Changes to a minibinder against an XRE family transcriptional regulator

The target is an XRE family transcriptional regulator.

Target sequence: MLTSIGRFLRKLRIDNGEILKDMAEALGVSSAFLSAVENGKKKMPEGWIEKLKSIYSFTAEQAEELQAAVIDTNDAVELNLQNATPGNRALAISFAREFDSLDDETSKKIFEILKRRKGD

Starting binder sequence: SSASDFSLDANDPRTRRLLQRFRERLREMGGLTEADIDRLVRRLIRRARENPNLGKAFMRALESGDDEDMDDFANSAIDELADEVEELRRRNQ

A model of the two together, with the target as the first chain:
Amino acid sequence: MLTSIGRFLRKLRIDNGEILKDMAEALGVSSAFLSAVENGKKKMPEGWIEKLKSIYSFTAEQAEELQAAVIDTNDAVELNLQNATPGNRALAISFAREFDSLDDETSKKIFEILKRRKGD
Amino acid sequence: SSASDFSLDANDPRTRRLLQRFRERLREMGGLTEADIDRLVRRLIRRARENPNLGKAFMRALESGDDEDMDDFANSAIDELADEVEELRRRNQ
């Protein structure tokens, strides 16, 4: 079954005049492995987002689209806490524990707060 | 010339094999007549002449000759024609 990652990569190949073999060679893997990632049989290797951005010179929109495809395919997001401040680590843990119980009103307010920060 | 980018030889077995795989994919979807499928083949060829990247991918698939590359291209070609495929299927309801 083709995943959201697979749909993105297939479109990316066509837009660049490539076939499966071409992308597999650029990524340093076999066509079979690339196909397995696209169909959700293997997890997309770490570092592929950055590798693909470099090889294909992504627009900002393409980078966002690939990230969304990865989230949709994995049905999860990850926060790297290795460099988090103590406050941000505590916030992340609390958010993860309470995420499933957030009501729509609270979720909307959190989203609005995050949008205002990016407006810097 | 554009010939160096996209040029089909109807007698090339690889061309026949790729187009047959494209037709088979369309048949598997259902809701298309053989006349519809013939029309979509002609549309694919026209699109490949007009769109350099699609034409390049088409020629790369022929050059590869591998079934996996041909199937991948055929599926991508159907996606490129999605509006036309859905219009024809809708008319056949």

All structures and outcomes described here come from computation, and none has been measured.

The first mutant changes binder Asp69 to Gln and Asn75 to Leu, both in helix 5, and is predicted to strengthen binding. Asp69 touches target Ile19 and hydrogen bonds to the backbone of target Lys21. The longer, neutral Gln keeps these contacts, rests against Lys21, and adds hydrogen bonds to the target's Leu20 backbone and Ser31. Leu75 settles against target Arg10, which Asn only grazed. Either change could account for the gain, and both enter the parent sequence.

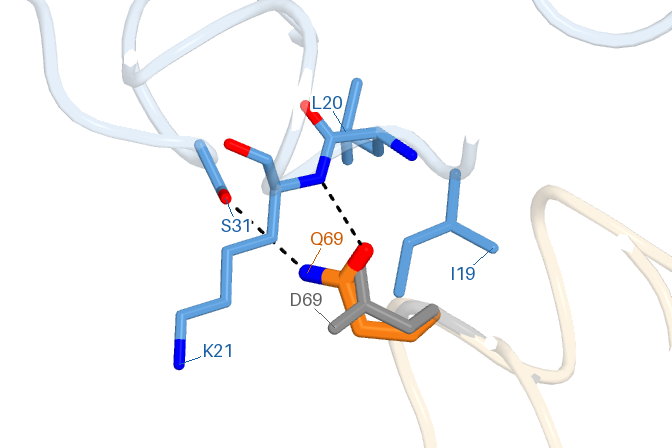
Binder Asp69 to Gln, with the old side chain in gray, the new one in orange, and target Ile19, Leu20, Lys21 and Ser31 in blue. Dashes in these pictures mark polar contacts in a single prediction; a bond that most other predictions lack is treated as absent in the text.

Changing binder Leu54 to Tyr, Ala61 to Phe, Gln69 to Phe and Glu80 to Val sharply decreases predicted affinity. The mutant cannot be placed reliably, so its contacts are unknown. In the parent sequence, Leu54 and Glu80 touch target Ile14, and Ala61 grazes target Ile19. Aromatic rings may crowd these sites, and Phe69 cannot supply the hydrogen bonds of a Gln side chain.

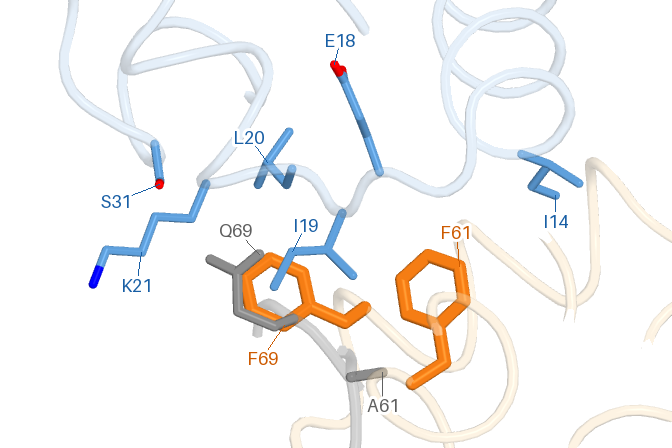
Binder Gln69 to Phe and Ala61 to Phe, with target Ile14, Ile19, Leu20, Lys21 and Ser31.

With Thr15 to Ile, Lys56 to Arg, Leu75 to Glu and Glu87 to Asp, the binder comes out behind in the prediction. Positions 15 and 87 have no lasting contact with the target before or after. Arg56, in helix 4, still meets target Gly17, and Glu75 still lies against target Arg10, without forming a salt bridge. The contacts do not explain the loss.

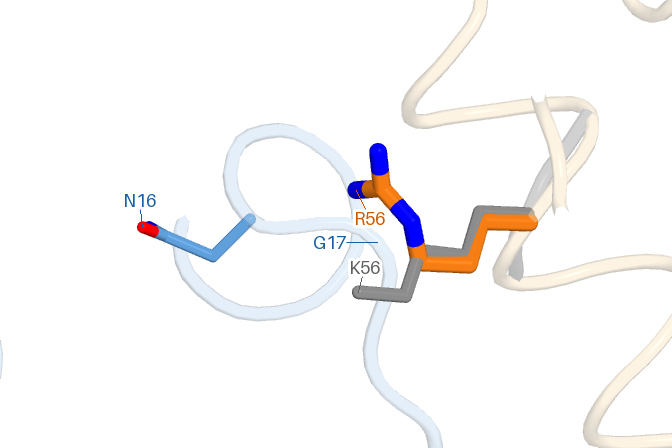
Binder Lys56 to Arg, with target Asn16 and Gly17.

The next mutant combines binder Leu54 to Met, Glu68 to Arg, Asp72 to Glu and Leu75 to Tyr, and is predicted to weaken binding greatly. Met54 and Tyr75 retain contact with target Ile14 and Arg10, respectively. In helix 5, Arg68 reaches target Ser31 and Ala32 as well as Leu20, and Glu72 preserves the salt bridges to target Arg10 and Arg13. No lost contact accounts for this result, and touching more of the target does not ensure a better prediction.

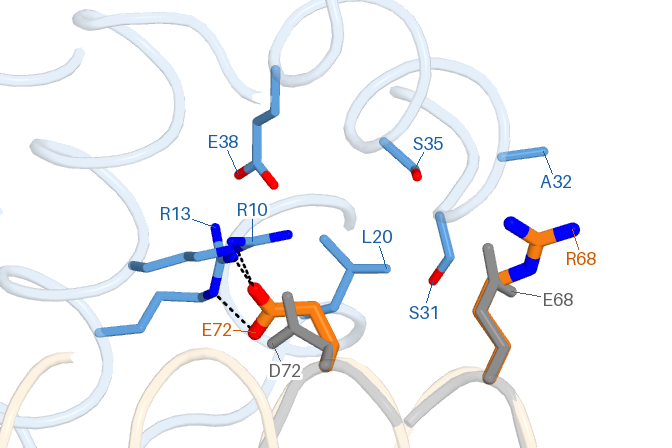
Binder Asp72 to Glu and Glu68 to Arg, with target Arg10, Arg13, Leu20, Ser31 and Ala32.

Predicted affinity falls steeply on changing Asn53 to Gly and Arg60 to Gln in binder helix 4. No dependable complex emerges. In the parent sequence, Asn53 hydrogen bonds to the backbone of target Asp15, while Arg60 lies on target Ile19 and pairs with target Asp22. Gly has no side chain and Gln has no charge, so the helix may lose its hold at both places.

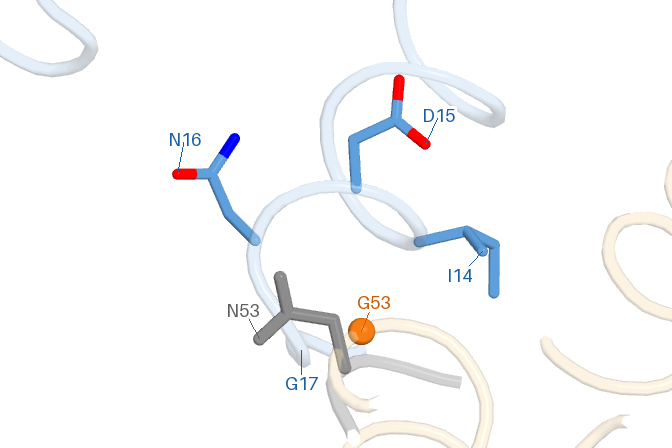
Binder Asn53 to Gly, with the mutant laid onto the parent's pose beside target Ile14, Asp15, Asn16 and Gly17.

A binder carrying Ser64 to Trp, Glu68 to Asp, Asp72 to Arg and Leu75 to Tyr comes out far behind in the prediction. Its position on the target is uncertain. Arg72 would put a positive charge where Asp pairs with target Arg10 and Arg13, making repulsion plausible. The shorter side chain at 68 and the large rings at 64 and 75 could also contribute.

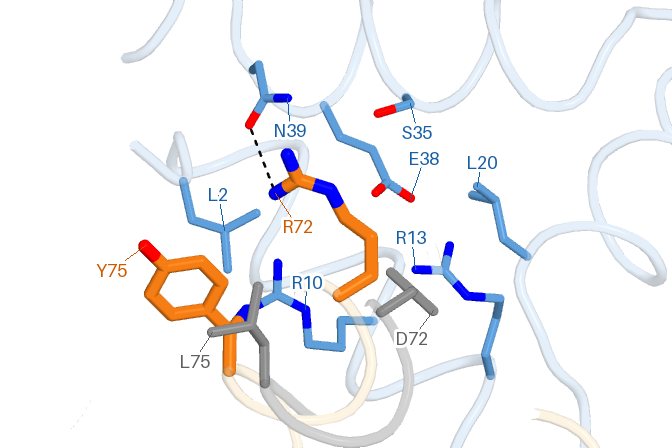
Binder Asp72 to Arg and Leu75 to Tyr, with target Leu2, Arg10, Arg13, Leu20 and Glu38.

Pairing binder Asn53 to Gly with Asp72 to Ser is predicted to weaken binding. Gly53 loses the hydrogen bond to target Asp15 and only brushes that stretch of the target. Ser72 stays against target Leu20 but gives up the salt bridges to target Arg10 and Arg13. It also removes a negative charge near target Glu38, though any relief appears too small to offset the losses.

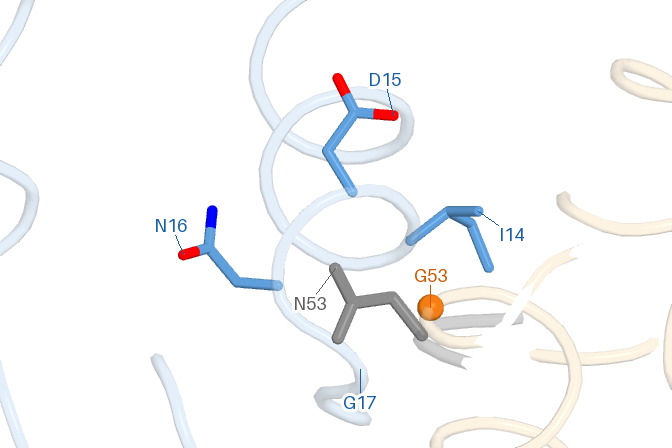
Binder Asn53 to Gly, with target Ile14, Asp15, Asn16 and Gly17.

Changing binder Arg60 to His and Phe73 to His brings a large decrease in predicted affinity. The binding arrangement is unresolved. His is shorter than Arg and mostly neutral, so it probably cannot maintain the salt bridge to target Asp22. At position 73 in helix 5, a more polar ring may be a poorer partner than Phe for target Ile14.

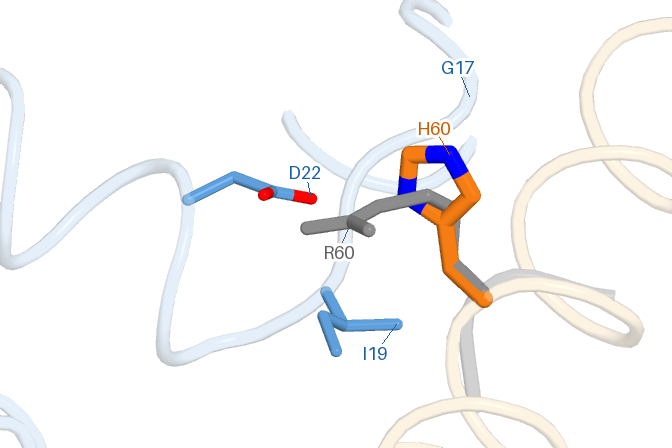
Binder Arg60 to His, with target Gly17, Ile19 and Asp22.

A binder carrying Thr15 to Val, Pro52 to Ala, Ser64 to Asp and Glu68 to Leu comes out ahead in the prediction. Positions 15 and 52 remain without steady target contacts. Where Ser64 in helix 4 only skimmed target Ile19, Asp rests on it and forms a salt bridge with target Lys21. Leu68 gives target Leu20 a nonpolar partner and extends to target Ser31 and Ser35. Elsewhere, binder Leu75 gains contact with target Leu2, while binder Asp72 loses its bridge to target Arg10. Positions 64 and 68 are the likeliest contributors, though neither is tested alone. All four changes join the parent sequence.

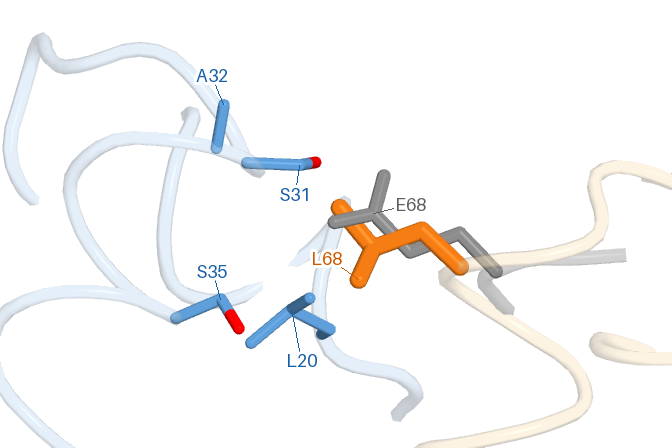
Binder Glu68 to Leu, with target Leu20, Ser31, Ala32 and Ser35.

Against this updated parent sequence, binder Asn53 to Thr, Lys56 to Tyr, Ala61 to Tyr and Asp72 to Leu are together predicted to weaken binding severely. There is no trustworthy placement from which to read new contacts. Leu72 cannot replace the salt bridge to target Arg13, and the tyrosines may be too bulky where helix 4 meets target Gly17 and Ile19.

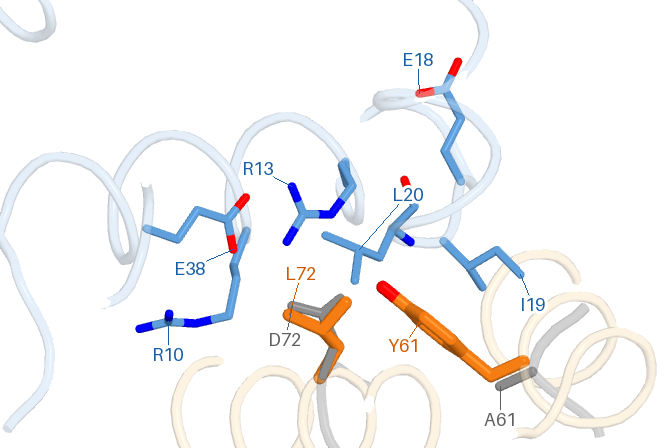
Binder Asp72 to Leu and Ala61 to Tyr, with the mutant laid onto the parent's pose beside target Arg10, Arg13, Ile19 and Leu20.

Binder Arg60 to His with Asp72 to Tyr falls far behind in the prediction. This mutant also lacks a reliable position on the target. The original side chains pair with target Asp22 and Arg13, respectively, and largely neutral rings probably remove that charge matching from both binder helices.

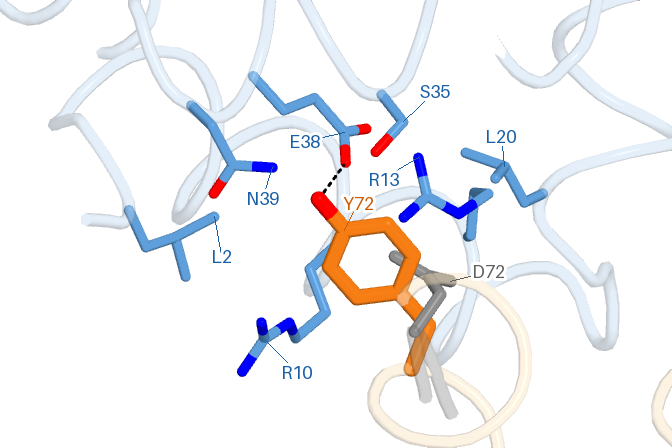
Binder Asp72 to Tyr, with target Arg10, Arg13, Leu20 and Glu38.

Changing binder Leu68 to Ile and Asp72 to Ile greatly lowers predicted affinity. Ile68 no longer holds contact with target Leu20, Ser31 or Ser35, suggesting that shape matters here as well as nonpolar character. Ile72 touches target Leu20 but cannot pair with target Arg13. The losses spread: binder Asn53 leaves target Gly17, binder Leu75 leaves target Leu2, and binder Asp79 loses the salt bridge it makes with target Arg10 in the parent sequence.

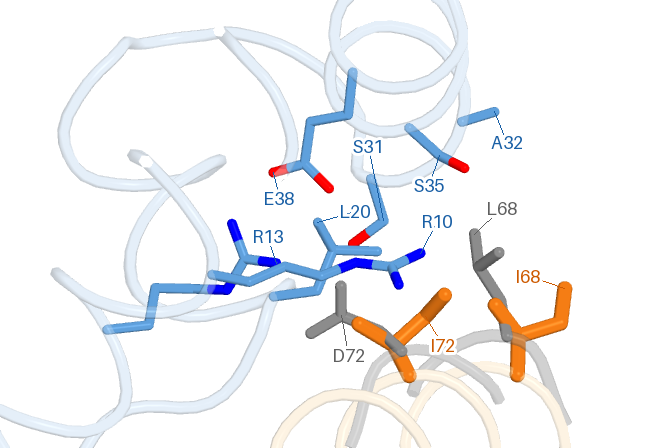
Binder Asp72 to Ile and Leu68 to Ile, with target Arg10, Arg13, Leu20, Ser31 and Ser35.

The mutant with binder Lys56 to Ile, Arg60 to His, Leu75 to Trp and Glu80 to Met is predicted to bind much more weakly. Ile56 and Trp75 keep the partners of the residues they replace. His60 stays on target Ile19 but loses the bridge to target Asp22, and Met80, in helix 5, slips off target Ile14. These losses may explain the decline, which occurs despite a new contact between binder Asp79 and target Arg7.

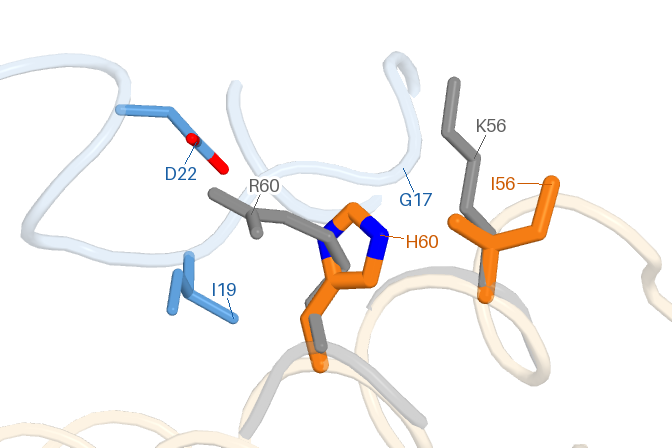
Binder Arg60 to His and Lys56 to Ile, with target Gly17, Ile19 and Asp22.

With Ala61 to Ile and Asp64 to Pro in binder helix 4, predicted affinity decreases. Ile61 makes fuller contact with target Ile19, but Pro64 loses both that residue and the salt bridge to target Lys21. Binder Gln69 also loses its contact with target Ile19 and its hydrogen bond to the target's Leu20 backbone. Besides removing a charge, proline may distort the helix and shift nearby residues.

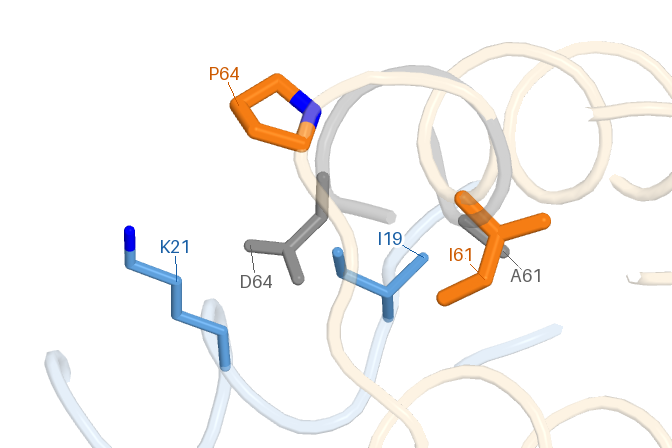
Binder Asp64 to Pro and Ala61 to Ile, with target Ile19 and Lys21.

Together, binder Ala61 to Leu, Leu68 to Ala, Asp72 to Glu and Leu75 to Gly are predicted to weaken binding substantially. The modelled complex is too uncertain to give contacts. Ala68 and Gly75 remove most of the side-chain surface that covers target Leu20, Leu2 and Arg10 from those positions, and glycine may also loosen helix 5.

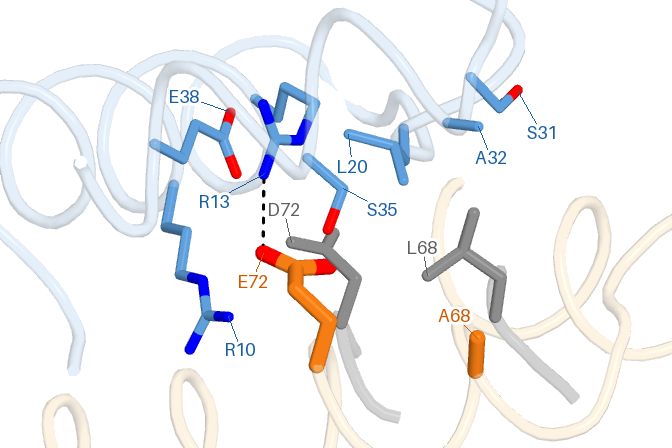
Binder Asp72 to Glu and Leu68 to Ala, with target Arg10, Arg13, Leu20, Ser31 and Ser35.

Changing binder Leu68 to Tyr, Asp72 to Glu, Leu75 to Ile and Glu80 to His leaves the mutant far behind in the prediction. Tyr68 keeps target Leu20 and Ser31 and hydrogen bonds to target Ser35, while Glu72 pairs with target Arg10 instead of Arg13. Ile75 loses target Leu2, and His80 scarcely reaches target Ile14. Binder Asn53 also parts from target Gly17, and binder Gln69 loses its bond to the target's Leu20 backbone. The new hydrogen bond seems outweighed by a poorer fit elsewhere.

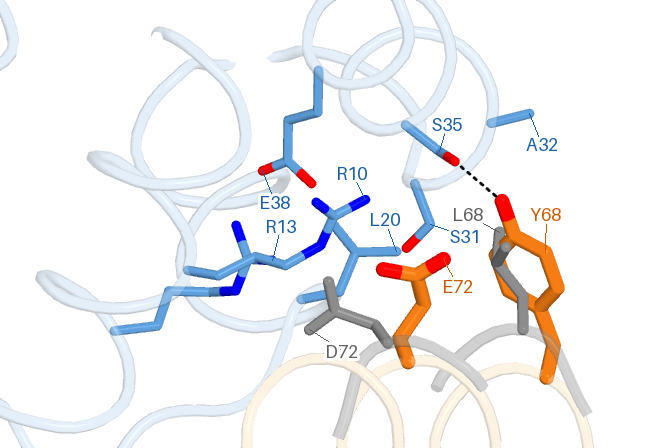
Binder Leu68 to Tyr and Asp72 to Glu, with target Arg10, Arg13, Leu20, Ser31 and Ser35.

For binder Gln69 to Leu with Leu75 to Tyr, predicted affinity drops sharply. Tyr75 retains target Leu2 and Arg10. Leu69 lies against target Leu20 and Lys21 but cannot hydrogen bond to their backbone or to target Ser31, and binder Asp64 loses target Ile19 and its bridge to Lys21. A plausible reading is that the Gln amide helps align the binder with this part of the target.

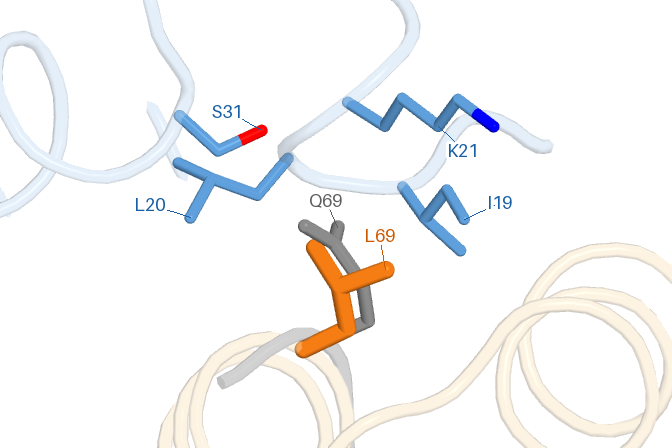
Binder Gln69 to Leu, with target Ile19, Leu20, Lys21 and Ser31.

Combining binder Asn53 to Lys, Gln69 to Asp, Ser76 to Ile and Val85 to Ala is predicted to weaken binding greatly. Lys53 forms a salt bridge with target Asp15 in place of Asn's backbone hydrogen bond and close fit. Asp69 keeps the bonds to the target backbone but loses target Ser31. Ile76 retains target Arg10 and Ile14, and position 85 remains off the interface. Although binder Asp72 regains target Arg10, binder Leu54, Ala57 and Asp64 lose target Ile14, Gly17 and Ile19, respectively, suggesting that helix 4 sits less snugly.

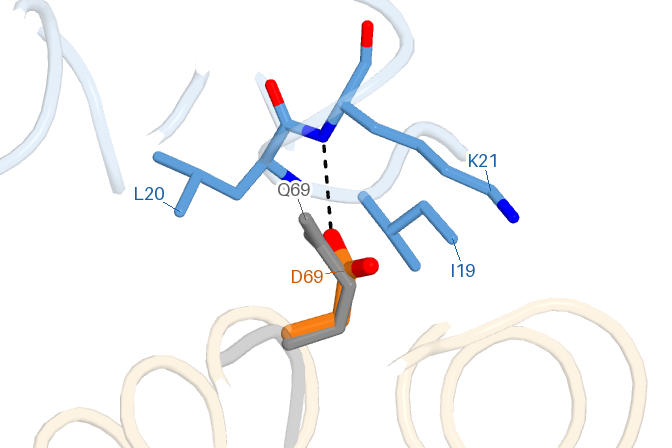
Binder Gln69 to Asp, with the old binder laid onto the new pose beside target Ile19, Leu20 and Lys21.

The best design overall is the ninth mutant, which carries Thr15 to Val, Pro52 to Ala, Ser64 to Asp, Glu68 to Leu, Asp69 to Gln and Asn75 to Leu. It comes out ahead of the starting binder in the prediction, and its interface is modelled with confidence.

Final binder sequence: SSASDFSLDANDPRVRRLLQRFRERLREMGGLTEADIDRLVRRLIRRARENANLGKAFMRALEDGDDLQMDDFALSAIDELADEVEELRRRNQ

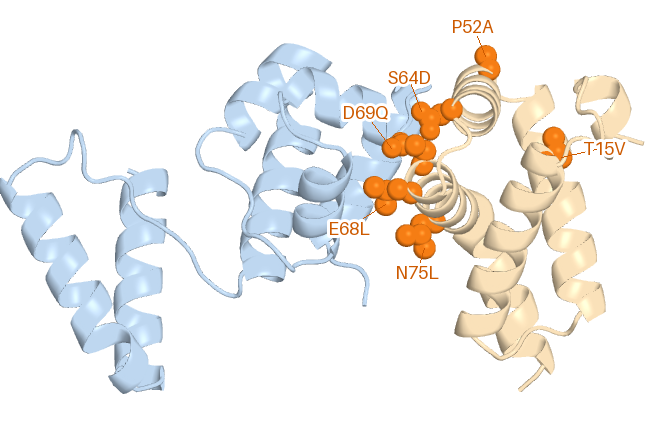
The whole final complex, with the target in pale blue, the binder in pale orange and side chains that differ from the start as orange spheres.

The predictions favor a binder whose helices 4 and 5 cover the target from Arg10 to Asp22 and reach its Ser31 and Ser35. Because every mutant combines changes, the preferences at single positions are inferences. Amides suit binder positions 53 and 69: Asn53 bonds to the target backbone at Asp15, and Gln69 bonds to it at Leu20 and Lys21 while also reaching target Ser31. Matching charges surround these bonds, with binder Arg60, Asp64, Asp72 and Asp79 facing target Asp22, Lys21, Arg13 and Arg10, respectively. Leucines suit binder position 68, over target Leu20, and position 75, against target Leu2 and Arg10. Binder Leu54 and Phe73 give target Ile14 nonpolar cover, with Ser76 and Glu80 alongside.

The predictions disfavor combinations that remove those amides or charge pairs, enlarge binder Ala61, put proline at 64, or replace the leucines at 68 and 75. Every mutant that replaces binder Arg60 or Asp72 falls behind, even when Glu preserves the charge at 72. The favored binder therefore matches this target in side-chain length and shape as well as in charge.